The starting design was a 118-residue nanobody directed against D-alanine--poly(phosphoribitol) ligase subunit 2 from Photorhabdus.

Target sequence: MELEQQVLSIVNKIARKNVELDDEILKKNLIDSITTVDLILALQEEFDCHISATDAESILETPKSIINYLNSLK

Starting nanobody: QVQLQESGGGLVQAGGSLRLSCTTSGFHFMDYLGSWFRQAPGEEREFVGRISRFGWNTRYADSVKGRFTISRDNAKNTFYLQMNSLKTEDTAVYYCAAYNLKLLVWYWGQGTQVTVSS

Here is the predicted structure of the unmutated complex.
Amino acid sequence: MELEQQVLSIVNKIARKNVELDDEILKKNLIDSITTVDLILALQEEFDCHISATDAESILETPKSIINYLNSLK
Amino acid sequence: QVQLQESGGGLVQAGGSLRLSCTTSGFHFMDYLGSWFRQAPGEEREFVGRISRFGWNTRYADSVKGRFTISRDNAKNTFYLQMNSLKTEDTAVYYCAAYNLKLLVWYWGQGTQVTVSS
Repeated sequence: MELEQQVLSIVNKIARKNVELDDEILKKNLIDSITTVDLILALQEEFDCHISATDAESILETPKSIINYLNSLK
Repeated sequence: QVQLQESGGGLVQAGGSLRLSCTTSGFHFMDYLGSWFRQAPGEEREFVGRISRFGWNTRYADSVKGRFTISRDNAKNTFYLQMNSLKTEDTAVYYCAAYNLKLLVWYWGQGTQVTVSS
């Protein structure tokens, strides 16, 4: 399964809705503060990465921004 | 009333295979990582492997890498450990564990004996 589909699967599961690559998941309140923590934990565990609180707003802006961040770590 | 129940242990010849199952109940399965540990007599419990919530990240102790495969079936709320090319050194009680990273909660099974004869 490629990274794009993996990230979308995680985001869709946690948000409990179909989210598209450019959807602004924070600004449009597709997730709340509790589910944001869960999303961070899931991403860190599935991809062996770290997402600091300082960077979280920019990284989690959209599924596309999440994918870009994960690719930057390679 | 959380439960983790291991099954599939037993006696097997060196070079053989076993598949352990861990059926779970009493918690939301998709919120938990799965893990397997083992403990031989007189030794500390040692990590064997773990699997992430979505099943895409697995990690193994060096001693079992390439021989053991951890998996999960989210429809059956079950973790598995496929053990191939077994060695006498794999003889131990094998424990299933589930871990929630958000709540920092561990649940443990009772263990199942695996005995590998030469």

All structures and binding changes were computed, not measured, and reflect how a structure prediction model rated each interface. Residues are numbered sequentially along each chain, without an antibody numbering scheme.

The nanobody's CDR2 loop lay against target glutamates E45 and E46. Binder S52 and the backbone at R53, F54 and W56 hydrogen-bonded to E46, while R53 formed a salt bridge with target D38. The rings of F54 and W56 rested on the target helix bearing I10. From CDR3, L101 and K102 reached target E45 and L41, respectively. This design was the first baseline, meaning the best design so far, from which each variant was made.

## Variant 1

N to R at position 57 was paired with L to F at position 101. Both original residues contacted target E45, and N57 also touched E46 and hydrogen-bonded to D48. The predicted effect was strongly negative. No reliable binding pose emerged, and either larger side chain may have crowded E45.

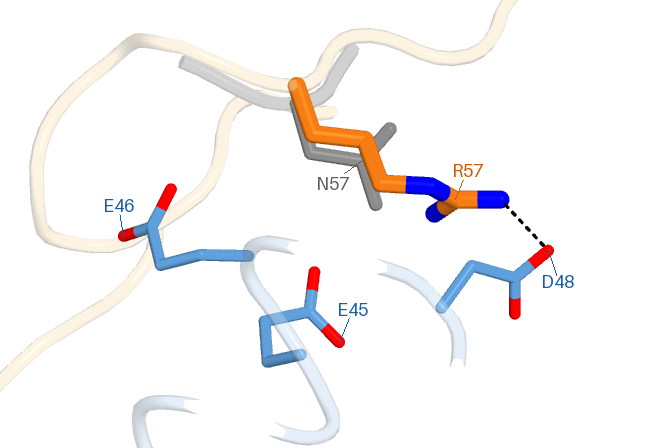
N to R at position 57, with the old side chain gray, the new one orange, and target E45, E46 and D48 blue. Dashes in these pictures mark polar contacts in a single prediction; the text follows the consensus of the predictions, so the two can differ.

## Variant 2

The replacements were S to N at position 52 and K to R at position 102. S52 had hydrogen-bonded to target E46, and K102 had rested on L41. Together they were predicted to destabilize the complex severely. The nanobody could not be placed confidently, perhaps because asparagine did not fit the serine's space, although neither change was tested alone.

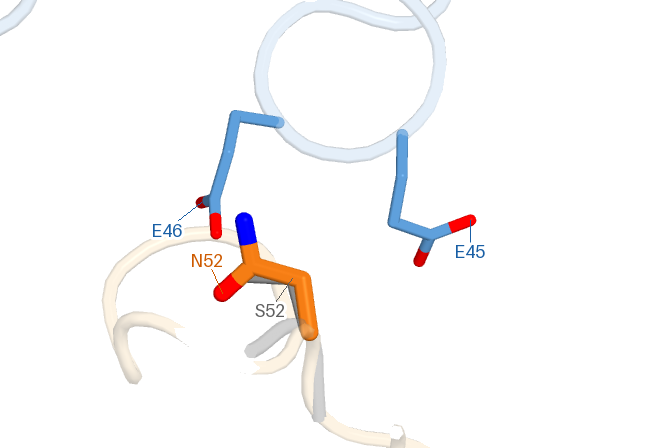
S to N at position 52, overlaid on the baseline pose beside target E45 and E46.

## Variant 3

G to I at position 55 altered a residue that only grazed target E46. The predicted effect was large and negative, leaving no dependable pose. So slight a contact does not explain this, but the loop may need a backbone conformation that glycine adopts more easily than isoleucine.

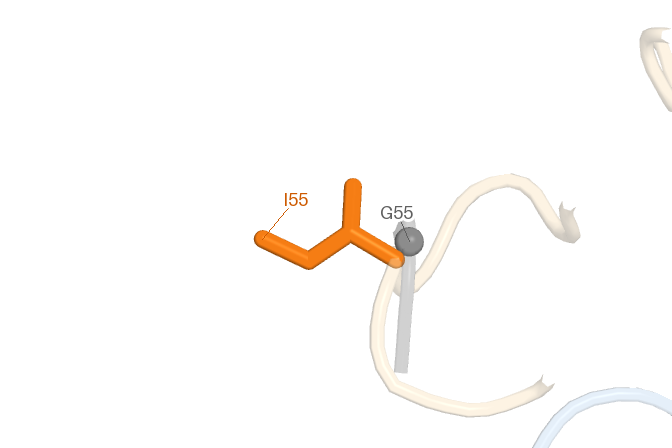
G to I at position 55, overlaid on the baseline pose.

## Variant 4

In CDR1, L to H at position 33 replaced a side chain lying against target E45. This was predicted to destabilize the complex greatly. The binding geometry became uncertain, possibly because the rigid, polar ring fitted poorly there.

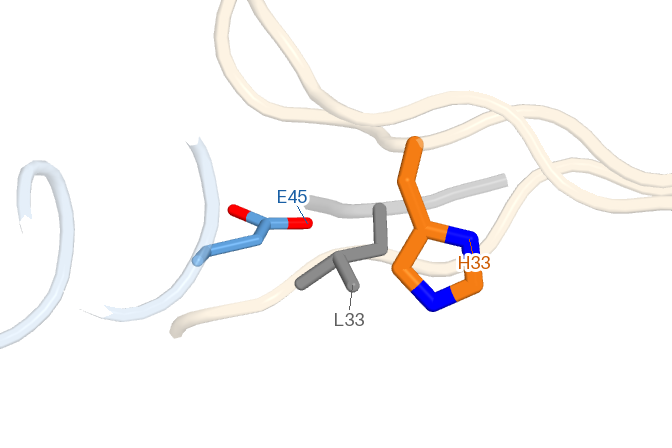
L to H at position 33, beside target E45.

## Variant 5

F to L at position 54 accompanied L to I at position 101. F54 had touched target I10, K13 and E46, and L101 had touched E45. A strongly negative effect was predicted, with no credible pose. Loss of the broad aromatic face is a plausible cause, though the pairing prevents a firm assignment.

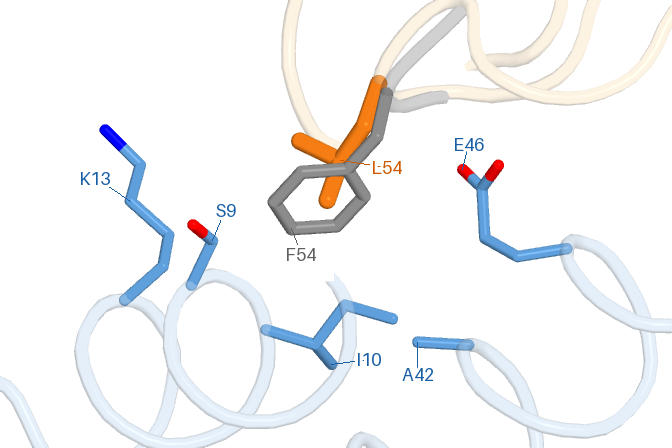
F to L at position 54, overlaid on the baseline pose near target I10, K13 and E46.

## Variant 6

This variant combined S to E at position 52 with L to H at position 101. Both original residues met target E45, and S52 hydrogen-bonded to E46. The pair was predicted to destabilize the complex sharply. Its contacts could not be established, but a new carboxylate beside two target glutamates would probably be repelled.

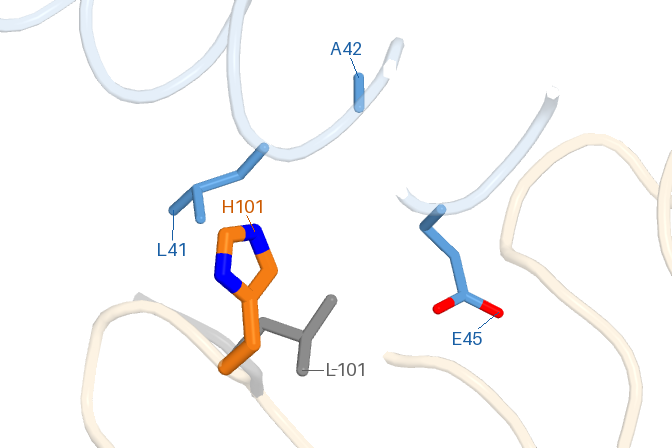
L to H at position 101, overlaid on the baseline pose near target L41, A42 and E45.

## Variant 7

W to T at position 56 removed a ring that contacted target M1, Q6, I10 and E46. The predicted effect was strongly negative. No trustworthy pose remained, suggesting that threonine was too short or polar to cover this patch.

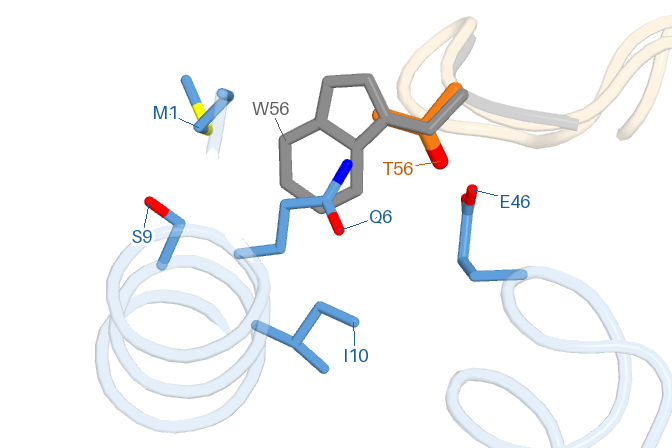
W to T at position 56, overlaid on the baseline pose near target M1, Q6, I10 and E46.

## Variant 8

K to L at position 102 changed a residue that leaned on target L41. It was predicted to stabilize the complex greatly, and this variant became the baseline.

L102 packed against target V37, D38 and L41. Leucine probably suited this largely hydrophobic helical face because it could be buried without the cost of stripping water from a charge. Elsewhere, binder D31 gained a salt bridge to target K13 and binder F54 reached S9, while binder L33 no longer packed against E45.

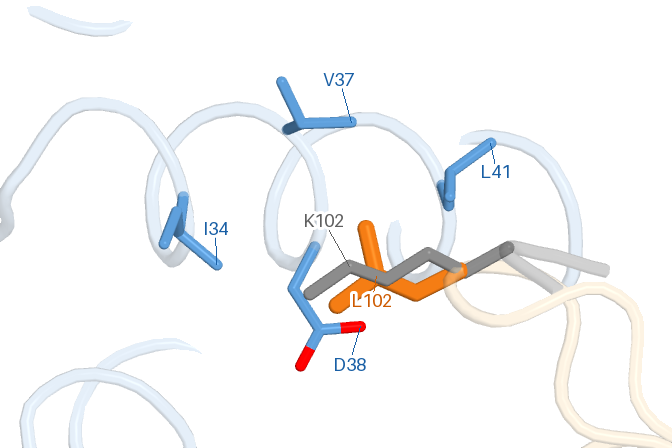
K to L at position 102, with target I34, V37, D38 and L41.

## Variant 9

F to T at position 54 replaced the ring lying on target S9, I10, K13 and E46. A large negative effect was predicted, and the nanobody's placement became unreliable. As the only change, it suggests that a small polar side chain cannot supply the packing needed here.

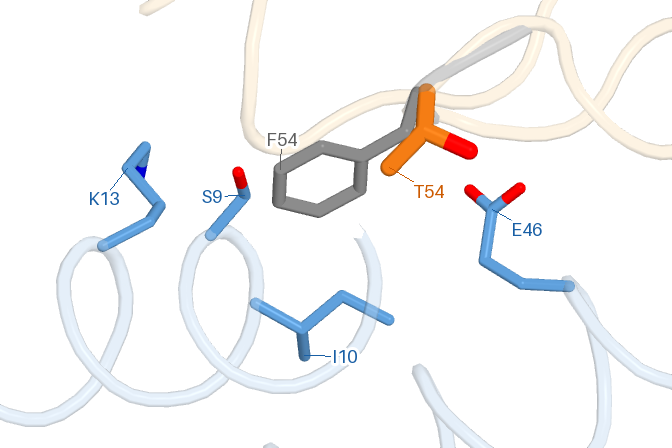
F to T at position 54, overlaid on the baseline pose near target S9, I10, K13 and E46.

## Variant 10

L to A at position 33 came with W to L at position 56. L33 now only brushed target E45, whereas W56 contacted M1, Q6, I10 and E46. The predicted effect was positive, and both replacements entered the baseline.

A33 stayed marginal, while L56 packed against target Q6, E46 and F47 and kept the backbone hydrogen bond to E46. Binder G55 and Y99 gained hydrogen bonds to E46 and E45, respectively. Binder F54 exchanged target S9 for I14, and the D31 salt bridge disappeared. Leucine may have preserved hydrophobic cover that threonine could not while letting the loop resettle, but neither replacement can be credited alone.

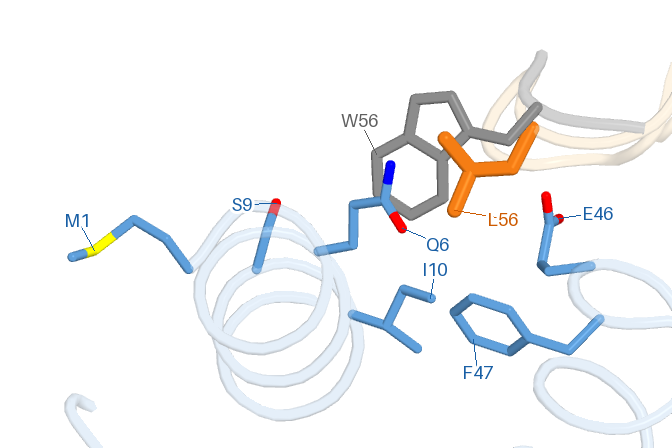
W to L at position 56, with target M1, Q6, I10, E46 and F47.

## Variant 11

The replacements were R to S at position 53, L to D at 56, R to K at 59 and L to Y at 101. R53 and R59 had formed salt bridges with target D38 and D48, while L56 had touched Q6, E46 and F47, and L101 had touched E45. The set was predicted to destabilize the complex severely, and no convincing pose emerged. Removing a positive charge and adding a negative one probably suited this acidic surface poorly.

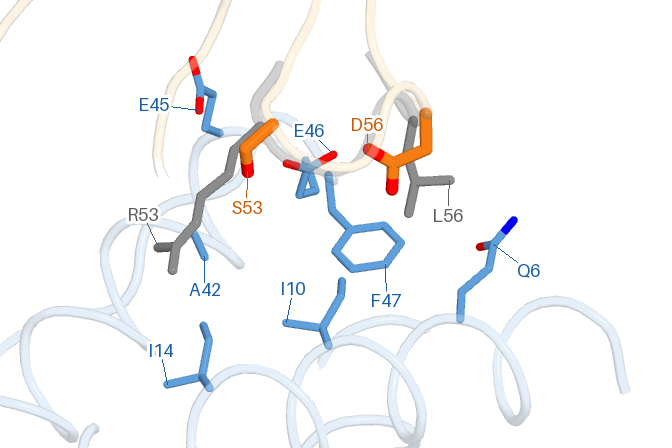
R to S at position 53 and L to D at 56, overlaid on the baseline pose near target Q6, I14, E46 and F47.

## Variant 12

D to Y at position 31 was combined with N to S at 57, Y to F at 99 and L to T at 101. D31 had no persistent contact, N57 and Y99 hydrogen-bonded to target E45, and L101 packed against it. The predicted effect was negative.

S57 touched target E46 and hydrogen-bonded to D48, T101 met L41, and neither aromatic residue made a lasting contact. Reduced engagement of E45 may have contributed, although no single loss was isolated.

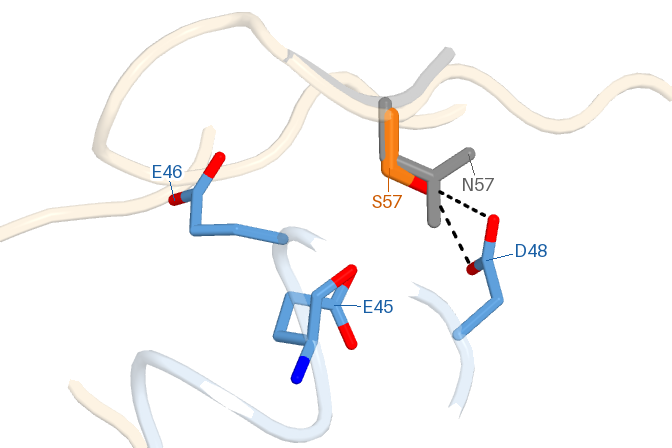
N to S at position 57, with target E45, E46 and D48.

## Variant 13

F to R at position 54 was paired with L to Y at position 101. F54 had covered target I10, K13, I14 and E46, and L101 had contacted E45. The predicted effect was strongly negative, with the pose unresolved. Arginine plausibly matched two isoleucines and a lysine poorly, though the tyrosine may also have mattered.

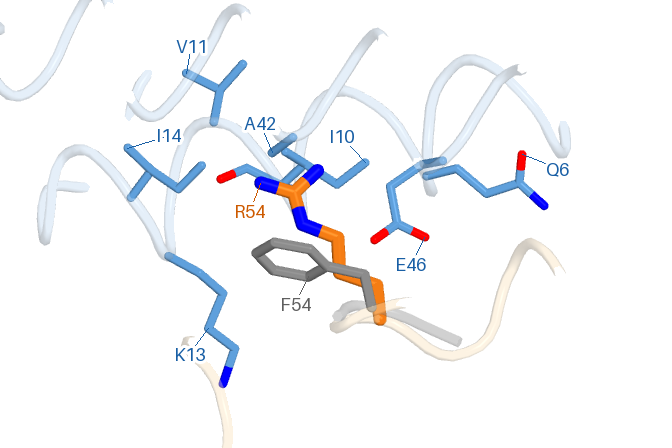
F to R at position 54, overlaid on the baseline pose near target I10, K13, I14 and E46.

## Variant 14

This variant carried S to G at position 52, G to I at 55, Y to T at 99 and L to I at 101. S52 and G55 had hydrogen-bonded to target E46, while Y99 and L101 had engaged E45. It was predicted to destabilize the complex greatly and gave no reliable arrangement. I55, already unfavorable alone in variant 3, may have been enough to cause this.

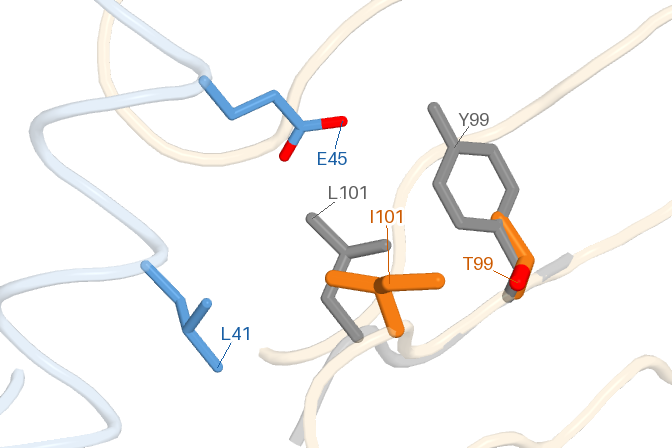
L to I at position 101 and Y to T at 99, overlaid on the baseline pose near target L41 and E45.

## Variant 15

R to M at position 53 accompanied L to A at position 101. R53 had contacted target I14 and E46 and paired with D38, while L101 had rested on E45. A strongly negative effect was predicted. The new contacts were uncertain, but methionine cannot form the salt bridge, a likely contributor.

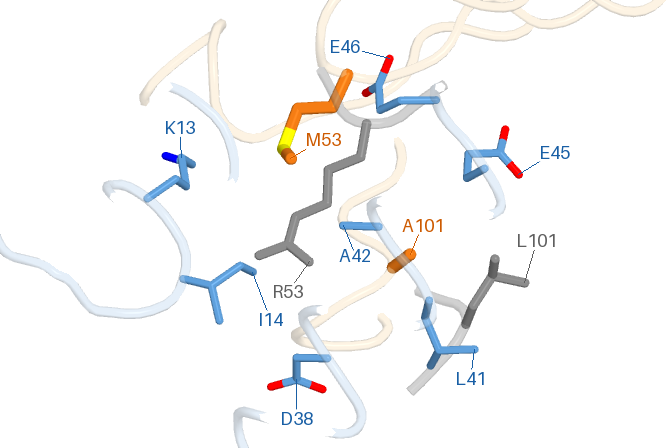
R to M at position 53 and L to A at 101, with target I14, D38, L41 and E45.

## Variant 16

The replacements were H to T at position 28, M to D at 30, A to S at 33 and L to R at 104. A33 had grazed target E45, and the others had no consistent contact. Together they were predicted to stabilize the complex, and all were carried into the baseline.

D30 formed a salt bridge with target K13, S33 remained marginal, and T28 and R104 made no lasting contact. Binder L101 gained packing on target L41, while Y99 lost its hydrogen bond to E45. The new charge pair may have helped, but its share was not isolated.

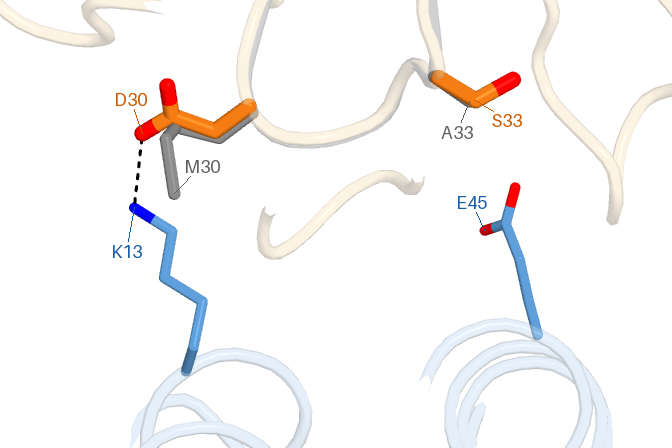
M to D at position 30 and A to S at 33, with target K13 and E45.

## Variant 17

D to S at position 30 was combined with N to S at 57, L to S at 101 and W to E at 106. D30 had paired with target K13, N57 had engaged E45 and E46, L101 had covered L41 and E45, and W106 had no stable contact. The predicted effect was essentially neutral, and the baseline was kept.

S30 and S101 only skimmed target K13 and L41, while S57 touched E46 and hydrogen-bonded to D48. That bond may have offset the losses, or the lost contacts may have mattered little.

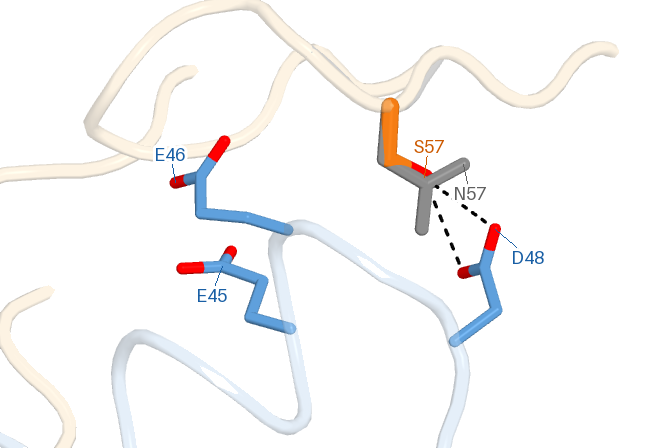
N to S at position 57, beside target E45, E46 and D48.

## The resulting design and the target's preferences

Variant 16 was the best overall, with a large positive predicted effect relative to the start. It differed by T28, D30, S33, L56, L102 and R104.

Final nanobody: QVQLQESGGGLVQAGGSLRLSCTTSGFTFDDYSGSWFRQAPGEEREFVGRISRFGLNTRYADSVKGRFTISRDNAKNTFYLQMNSLKTEDTAVYYCAAYNLLLRVWYWGQGTQVTVSS

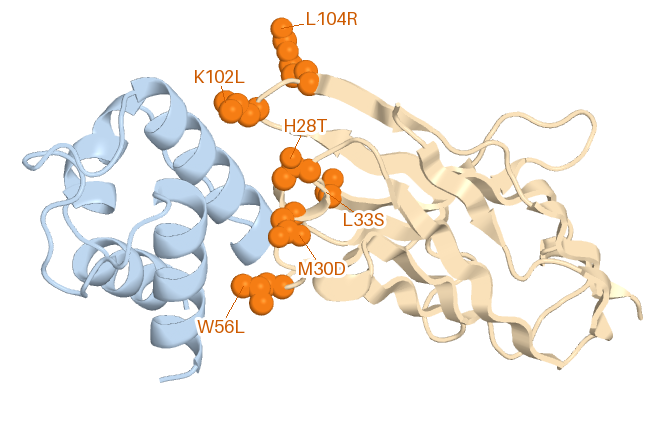
The final complex, with the target pale blue, the binder pale orange and side chains that differ from the start as orange spheres.

The predictions favored a CDR2 loop that surrounds target E46 with hydrogen bonds from S52 and the backbone of positions 53 to 56, with glycine at 55. Around it, they favored hydrophobic packing: phenylalanine at 54 over target I10 and I14, a sizeable nonpolar residue such as leucine at 56, and leucine at 102 against target V37 and L41, the only gain traced to one replacement.

Binder R53, R59 and D30 complemented target D38, D48 and K13, although none of these salt bridges was tested alone. Positions 30, 57 and 101 appeared more tolerant, accepting serine together in one combination. The predictions argued against threonine at 54 or 56, isoleucine at 55, histidine at 33 and lysine at 102. Less directly, they also disfavored losing R53 or placing acidic side chains at 52 or 56, next to the target's glutamates.